# A nanobody against a filamentous hemagglutinin family protein

The target was a filamentous hemagglutinin family N-terminal domain protein from Cyanophyceae.

Target sequence: MYFSSLSRTTRAVFIGVVYTVQVAQVNAQILPDNTLGTENSTVVPNQTIRGIRSERIDGGAVRGNNLFHSFQEFNIDEGRGAYFSNPEGIQNILSRVTGENPSNILGVLGVLGNANLF

Starting nanobody, numbered sequentially along the chain: QVQLVESGGGLVQAGGSLRLSCAASRRPSLNYVMAWFRQAPGKEREFVAKIFGIGDYTTYGDSVKGRFTISRDNAEYLVYLQMDSLKPEDTAVYYCAAADAFLDTNSESGVKYWGQGTQVTVSS

The two are predicted to dock like this:
């Protein structure tokens, strides 16, 4: 049996079985870089989105109906989500990762609006 | 990796029109914006126009706004530059370019691939 809680360790003991609740370490795994010039991506952590503990991605560079994002790191842990938001009129969200580490997408990746994600 | 080949240059009278084409050897990644630059004799290469691989965003240099139109045919990996109301000052070698789509710049410093260029000469 597996328990997790933020910032605290909790123990539950049953007859014949001992359970240790491990505090899951929540890391910011979505880190914007600075390559978009004056328009930066913003990451709003730990939002509940469509029932999933998620990061919301705001901001980015608007070019007509395209929205650009650029990240140093982009990872989604199992059981978590990441969701792009966008202003009205965006049809396409274009995203890249410029850091050296591979991206691990173990959770849900989505878009809050109707834009296509690339 | 990507080869760019311009065509459609030539001699045209002032007030006339010309359409340039740029063929890519393969479908350019959406990481690139496609652009036209030009270089007149004795001048630095200057930005003319750019168009993203998707979406509706185009940008023009001030000297060509209202006269030039950039467009694309993604199925054929083609980019066009329609040049109307041509002036002798438009005489230059025109270059197709693929540049970093994520940079907000019209400078050639963002260009990764250049074509070989096509001469446009506008006679008075």
């Amino acid at each position: 049996m597996y328990f997790s809680s933020l910032s605290r360790t909790t123990r539950a003991v049953f007859i014949g079985v001992v359970y240790t609740v491990q505090v899951a370490q929540v890391n910011a795994q979505i880190l914007p870089d600075n390559t978009l010039g004056t328009e930066n991506s913003t990451v709003v952590p730990n939002q509940t989105i469509r029932g999933i503990r998620s990061e919301r991605i705001d901001g980015g560079a608007v070019r007509g109906n395209n929205l650009f994002h650029s990240f140093q790191e982009f990872n989604i842990d199992e059981g978590r989500g990441a969701y792009f938001s966008n202003p009205e009129g965006i049809q396409n969200i274009l995203s890249r990762v410029t850091g050296e580490n591979p991206s691990n997408i173990l959770g849900v990746l989505g878009v809050l609006g109707n834009a296509n994600l690339f | 990796q990507v080869q760019l080949v311009e065509s459609g240059g030539g001699l045209v009278q002032a007030g006339g029109s010309l359409r340039l084409s740029c063929a890519a050897s393969r479908r350019p990644s959406l990481n690139y914006v496609m652009a036209w630059f030009r270089q007149a004799p004795g001048k630095e290469r200057e930005f003319v126009a750019k168009i993203f691989g998707i979406g509706d965003y185009t940008t023009y240099g001030d000297s060509v706004k209202g006269r030039f139109t950039i467009s694309r045919d993604n199925a054929e990996y083609l980019v066009y530059l329609q040049m109307d109301s041509l002036k002798p000052e438009d005489t230059a070698v025109y270059y197709c370019a693929a540049a970093d789509a994520f940079l907000d710049t019209n400078s050639e410093s963002g260009v990764k691939y250049w074509g070989q260029g096509t001469q446009v000469t506008v006679s008075s």

None of these binders was made or assayed, so every structure and binding effect here is a computed prediction.

## The CDR3 and CDR2 contacts

The first trial changed the binder's phenylalanine 102 to glutamate, and predicted binding was far weaker than for the starting design, the parent at this stage. In the parent, this CDR3 ring lay against the target's Leu36, Phe68, His69, Leu94, Ser95 and Arg96. The variant could not be docked with confidence, so its own contacts were unknown. Glutamate might seem a good partner for Arg96, but much of this patch is nonpolar, and burying a charge there in place of a ring was probably costly.

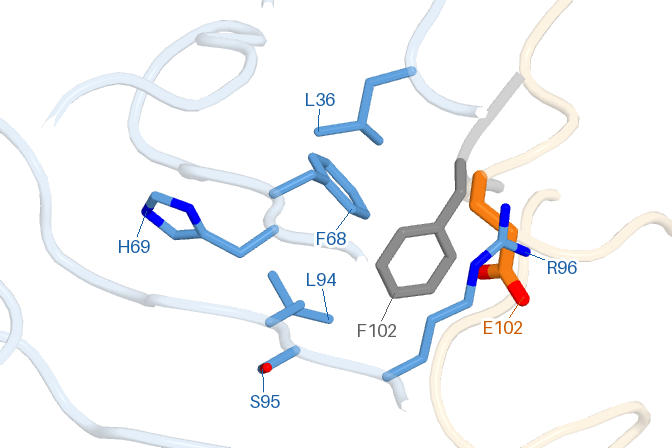
Phenylalanine 102 to glutamate, overlaid on the parent's pose, with the old side chain gray, the new one orange and target residues Leu36, Phe68, His69, Leu94, Ser95 and Arg96 blue. Only one of the repeated predictions is pictured each time, with dashes for its possible hydrogen bonds; a bond that most other predictions lack is treated as absent in the text.

Mutating tyrosine 57 to glutamate, in CDR2, gave a design that ranked lower. Tyr57 had rested on the target's Arg63 and Gly64, and the glutamate touched the same residues without forming a salt bridge. A broad aromatic face can lie along an arginine side chain, which may have been worth more than an opposite charge nearby.

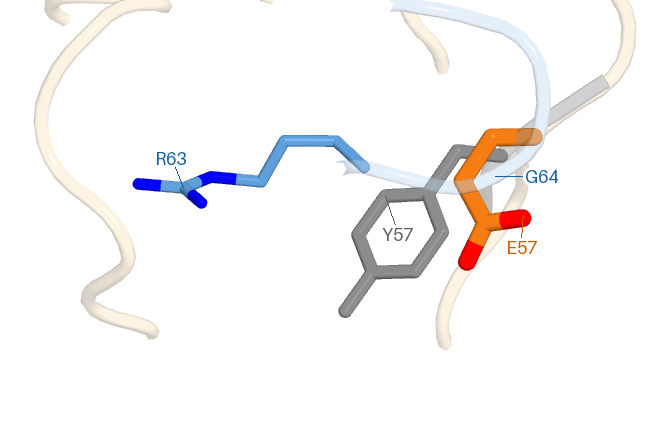
Tyrosine 57 to glutamate, beside the target's Arg63 and Gly64.

The next trial combined phenylalanine 52 to methionine, aspartate 56 to serine and aspartate 104 to glutamine, and it came out far behind in the prediction. In the parent, Phe52 packed against the target's Arg63 and Phe68, Asp56 hydrogen-bonded with Asn65, and Asp104 formed a salt bridge with Arg63. No reliable binding arrangement emerged for the variant, and the loss could not be assigned to any one mutation.

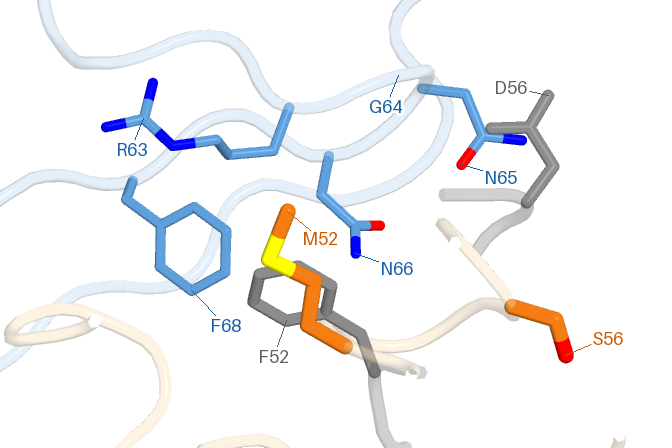
Phenylalanine 52 to methionine and aspartate 56 to serine, overlaid on the parent's pose near the target's Arg63, Asn65 and Phe68.

With aspartate 100 to proline, the modelled interaction got much weaker. Asp100, in CDR3, had made a salt bridge with the target's Arg96, and the variant's placement on the target was uncertain. Proline removes the charge and also restricts the backbone, here just ahead of Phe102. Either effect could have been responsible.

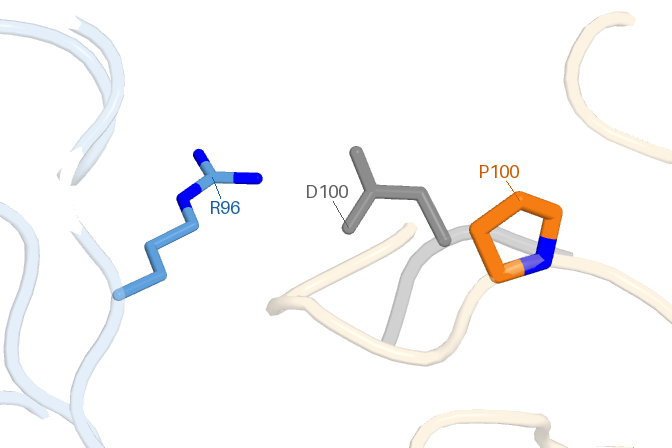
Aspartate 100 to proline, with the target's Arg96.

Changing phenylalanine 102 to glutamine produced a variant that ranked far lower. As with glutamate, no dependable complex replaced the ring's packing around the target's Phe68 and Leu94. Glutamine is neutral, so charge alone could not explain both results. The site more likely needed the size, flatness and hydrophobicity of the ring.

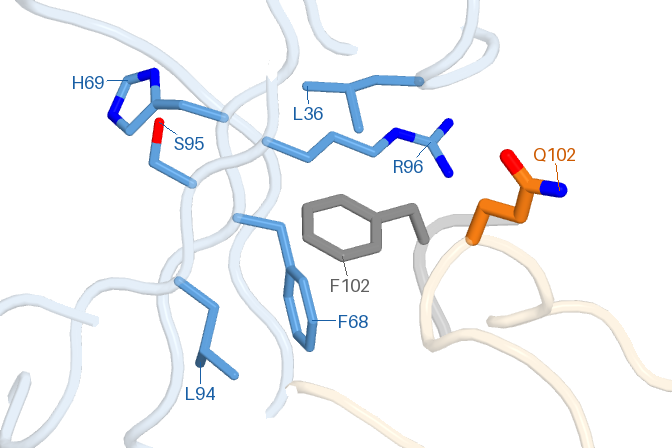
Phenylalanine 102 to glutamine, overlaid on the parent's pose among the target's Leu36, Phe68, His69, Leu94, Ser95 and Arg96.

For aspartate 56 to glycine, predicted binding was much weaker. Asp56 had packed against the target's Asn65 and hydrogen-bonded both through its own backbone and to the backbone of Asn65. Glycine kept no stable contact, and the binder's nearby Ile54 lost its packing against the target's Leu94. Since even the backbone bond disappeared, the aspartate may have helped hold CDR2 in a shape that the more flexible glycine could not maintain.

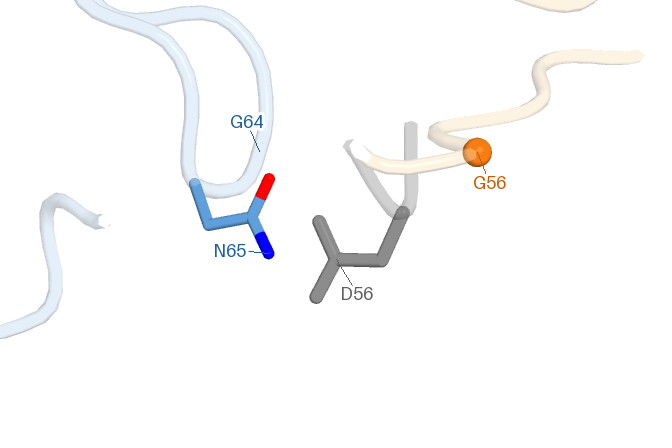
Aspartate 56 to glycine, next to the target's Gly64 and Asn65.

## The charged patch at Arg63 and Glu39

The mutation of aspartate 104 to asparagine came out ahead in the prediction and was carried forward as the new parent. Asp104 had paired with the target's Arg63, but it also sat close to the target's negatively charged Glu39. Asparagine, similar in shape but neutral, still packed against Arg63 and made a hydrogen bond to it. Relief from the repulsion apparently outweighed the lost salt bridge, which shows why a charge should be judged against all its neighbors.

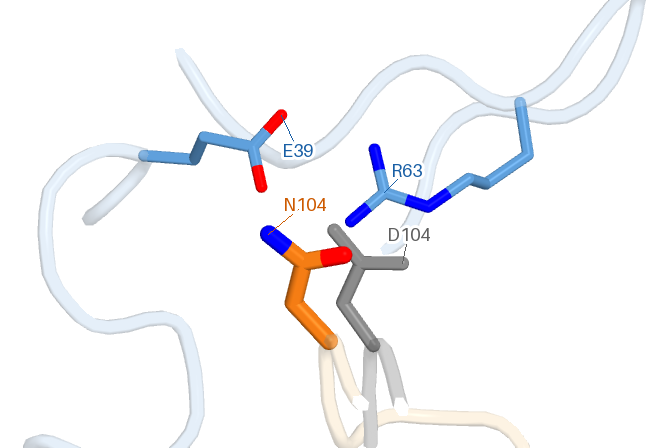
Aspartate 104 to asparagine, with the target's Glu39 and Arg63.

## CDR1 and its surroundings

Replacing leucine 30 with isoleucine, in CDR1, made the modelled interaction weaker. Both side chains packed against the target's Leu94 and Phe118, so the contacts did not explain the difference. Isoleucine branches closer to the backbone and may have fitted this parent's loop less comfortably.

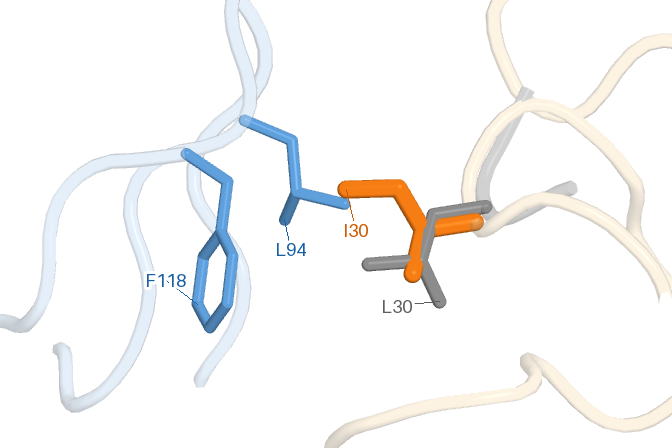
Leucine 30 to isoleucine, against the target's Leu94 and Phe118.

The change from valine 33 to alanine ranked higher, and this variant became the parent. Neither residue at this CDR1 position made a steady contact with the target. Elsewhere, however, the binder's Leu103 began to pack against the target's Thr35. The smaller side chain may have let CDR3 settle differently, an indirect effect from outside the contact surface.

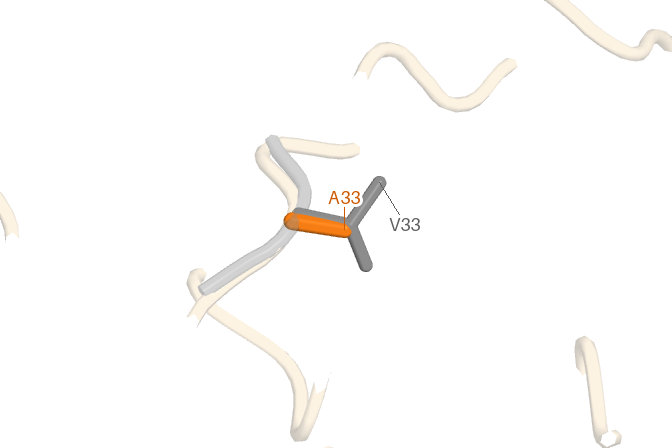
Valine 33 to alanine, with no target residue close enough to be drawn.

Leucine 30 to isoleucine was then tried on the parent carrying Ala33, and it again came out behind in the prediction. Packing against the target's Leu94 and Phe118 persisted as before. The repeat suggested a real preference for leucine in these parents, though the contacts still offered no reason.

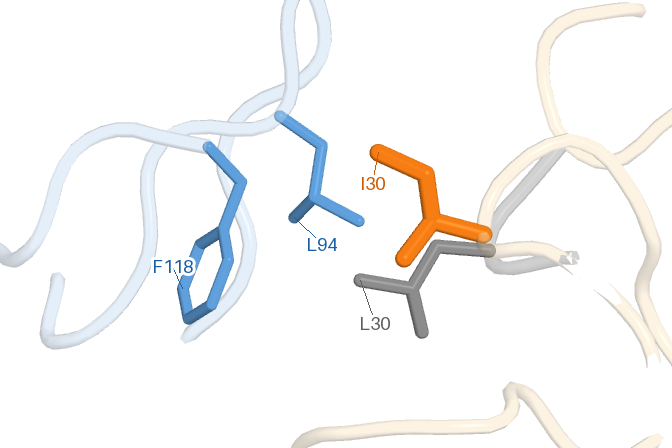
Leucine 30 to isoleucine in the Ala33 design, beside the target's Leu94 and Phe118.

## CDR3 between Phe68 and Arg63

One trial brought together alanine 101 to phenylalanine, phenylalanine 102 to tyrosine and asparagine 104 to histidine, and predicted binding was far weaker. In the parent, Ala101 and Phe102 both touched the target's Phe68, while Asn104 hydrogen-bonded to Arg63. The variant found no convincing placement. All the replacements were larger, so crowding was plausible, but the trial did not show whether tyrosine alone would have been tolerated.

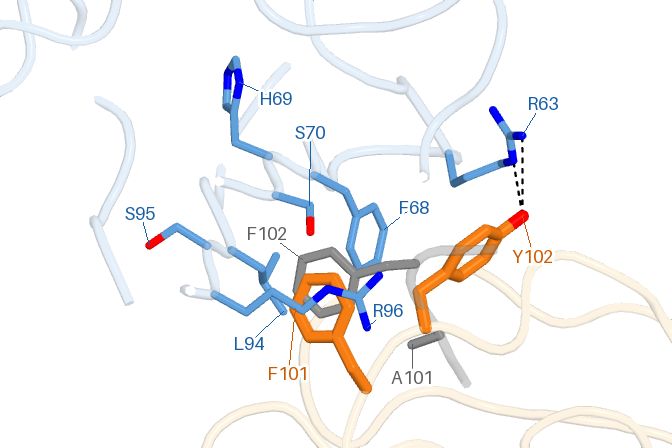
Alanine 101 to phenylalanine and phenylalanine 102 to tyrosine, near the target's Arg63, Phe68, His69, Leu94 and Arg96.

With asparagine 104 to serine, the design ranked about level with the parent, which was kept. Serine gave up the hydrogen bond to the target's Arg63 and only grazed Arg63 and Glu39. That bond therefore seemed to contribute little, supporting the idea that the earlier gain at this position came from removing the negative charge.

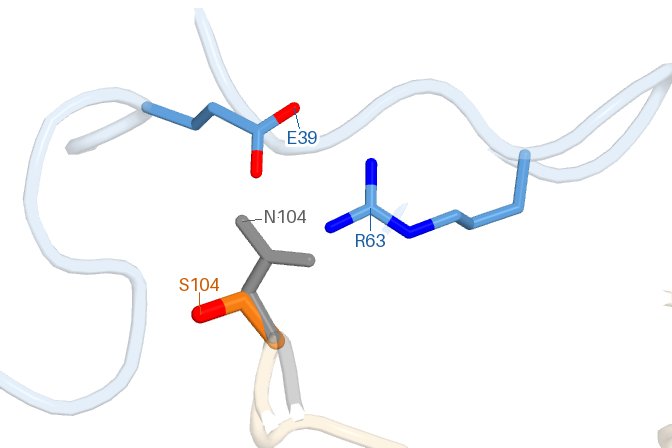
Asparagine 104 to serine, with the target's Glu39 and Arg63.

## Around Leu94, Phe118 and Thr35

A variant carrying leucine 30 to isoleucine, glycine 53 to tryptophan and leucine 103 to arginine came out ahead in the prediction, and all three mutations passed into the new parent. Ile30 kept the packing against the target's Leu94 and Phe118. Trp53 in CDR2, like the glycine before it, had no steady target contact, and Arg103 only brushed Thr35, where leucine had packed. Meanwhile, the binder's Asn104 regained packing against Arg63, and Ala101 drew back from Phe68. These shifts hinted at a rearrangement of the loops but did not clearly explain the gain.

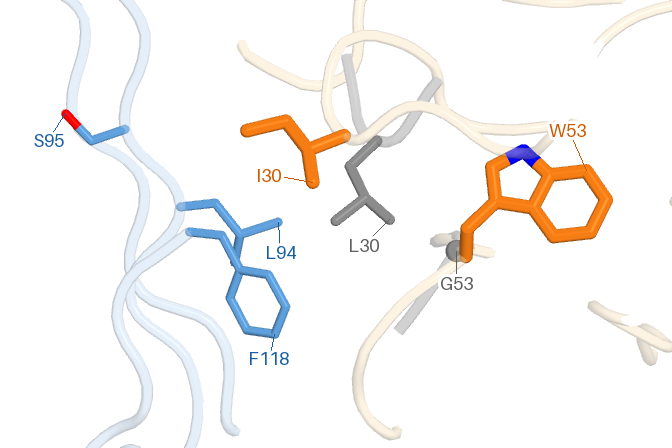
Leucine 30 to isoleucine and glycine 53 to tryptophan, near the target's Leu94, Ser95 and Phe118.

Reverting isoleucine 30 to leucine left predicted binding about the same, so the parent retained Ile30. Leucine touched the same Leu94 and Phe118, and the binder's Asn31 gained a hydrogen bond to the target's Arg96 without evident benefit. Isoleucine was thus not needed for the preceding gain, which pointed to Trp53, Arg103 or the pair. The earlier preference for leucine seemed to depend on the rest of the binder.

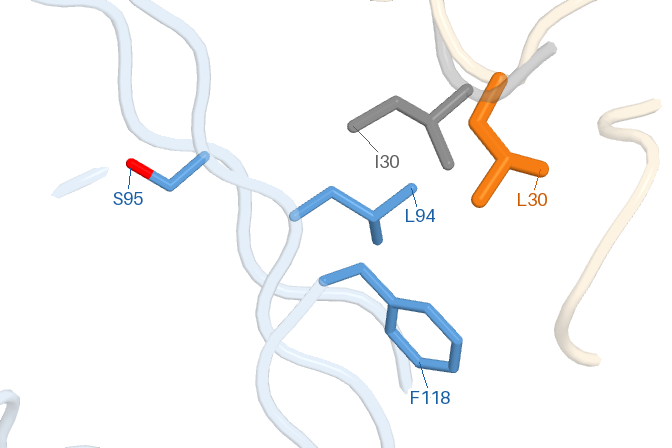
Isoleucine 30 to leucine, beside the target's Leu94, Ser95 and Phe118.

## The surface from Arg63 to Phe68

When phenylalanine 52 to leucine, phenylalanine 102 to valine and asparagine 104 to glutamine were combined, the modelled interaction got far weaker. Both of the parent's rings had packed against the target's Phe68, and Phe52 and Asn104 had contacted Arg63. The variant had no trustworthy docked structure. Smaller aliphatic side chains may have left the surface poorly filled, consistent with the other results at position 102, although no mutation was isolated here.

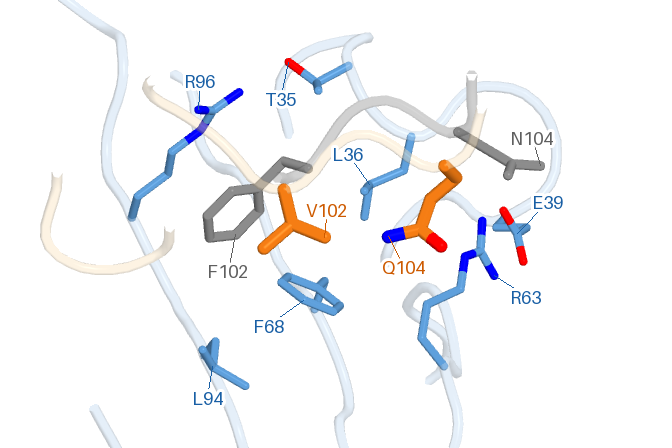
Phenylalanine 102 to valine and asparagine 104 to glutamine, overlaid on the parent's pose near the target's Glu39, Arg63, Phe68, Leu94 and Arg96.

The combination of aspartate 56 to glycine, alanine 101 to threonine and asparagine 104 to aspartate ranked far lower. In the parent, Asp56 bonded with the target's Asn65, Ala101 lightly touched Phe68, and Asn104 hydrogen-bonded to Arg63. The variant's position could not be modelled with confidence. Gly56 and Asp104 had each been the less favorable choice in single comparisons, so they plausibly contributed, while the effect of threonine remained unknown.

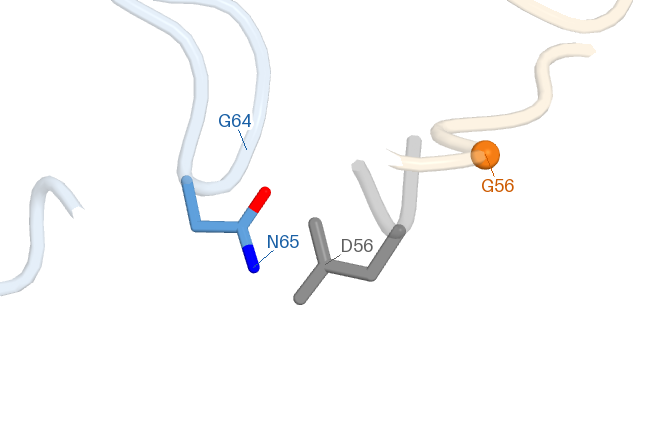
Aspartate 56 to glycine, overlaid on the parent's pose beside the target's Gly64 and Asn65.

## What the target wants from a binder

The best design carried Ile30, Ala33, Trp53, Arg103 and Asn104 in place of the starting residues. It ranked far higher than the starting nanobody, and its interface was predicted with confidence.

Final sequence: QVQLVESGGGLVQAGGSLRLSCAASRRPSINYAMAWFRQAPGKEREFVAKIFWIGDYTTYGDSVKGRFTISRDNAEYLVYLQMDSLKPEDTAVYYCAAADAFRNTNSESGVKYWGQGTQVTVSS

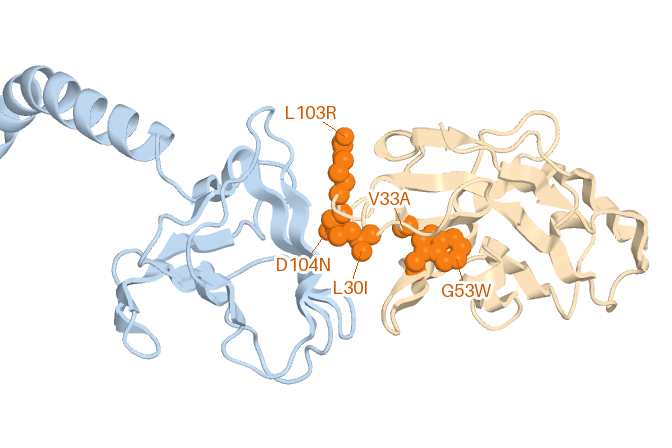
The whole final complex, with the target pale blue, the binder pale orange and side chains that differ from the start as orange spheres.

The predictions favored a binder that covered the target's nonpolar strand surface: Phe102 against Phe68, His69, Leu94, Ser95 and Arg96, and leucine or isoleucine at position 30 against Leu94 and Phe118. The binder's Ile54 also packed there and made a backbone hydrogen bond to Asn66, though it was never varied. Aromatic Phe52 and Tyr57 lay against the target's Arg63, but Phe52 was only changed alongside other residues.

Among the binder's polar positions, the models favored Asp56 for bonding with Asn65, Asp100 opposite Arg96, and a small neutral residue, asparagine or serine, at position 104. With little or no direct contact, Ala33 and the pairing of Trp53 with Arg103 were also favored.

The predictions argued against glutamate or glutamine at binder position 102, glutamate at 57, glycine at 56, proline at 100, and a negative charge at 104, beside the target's Glu39.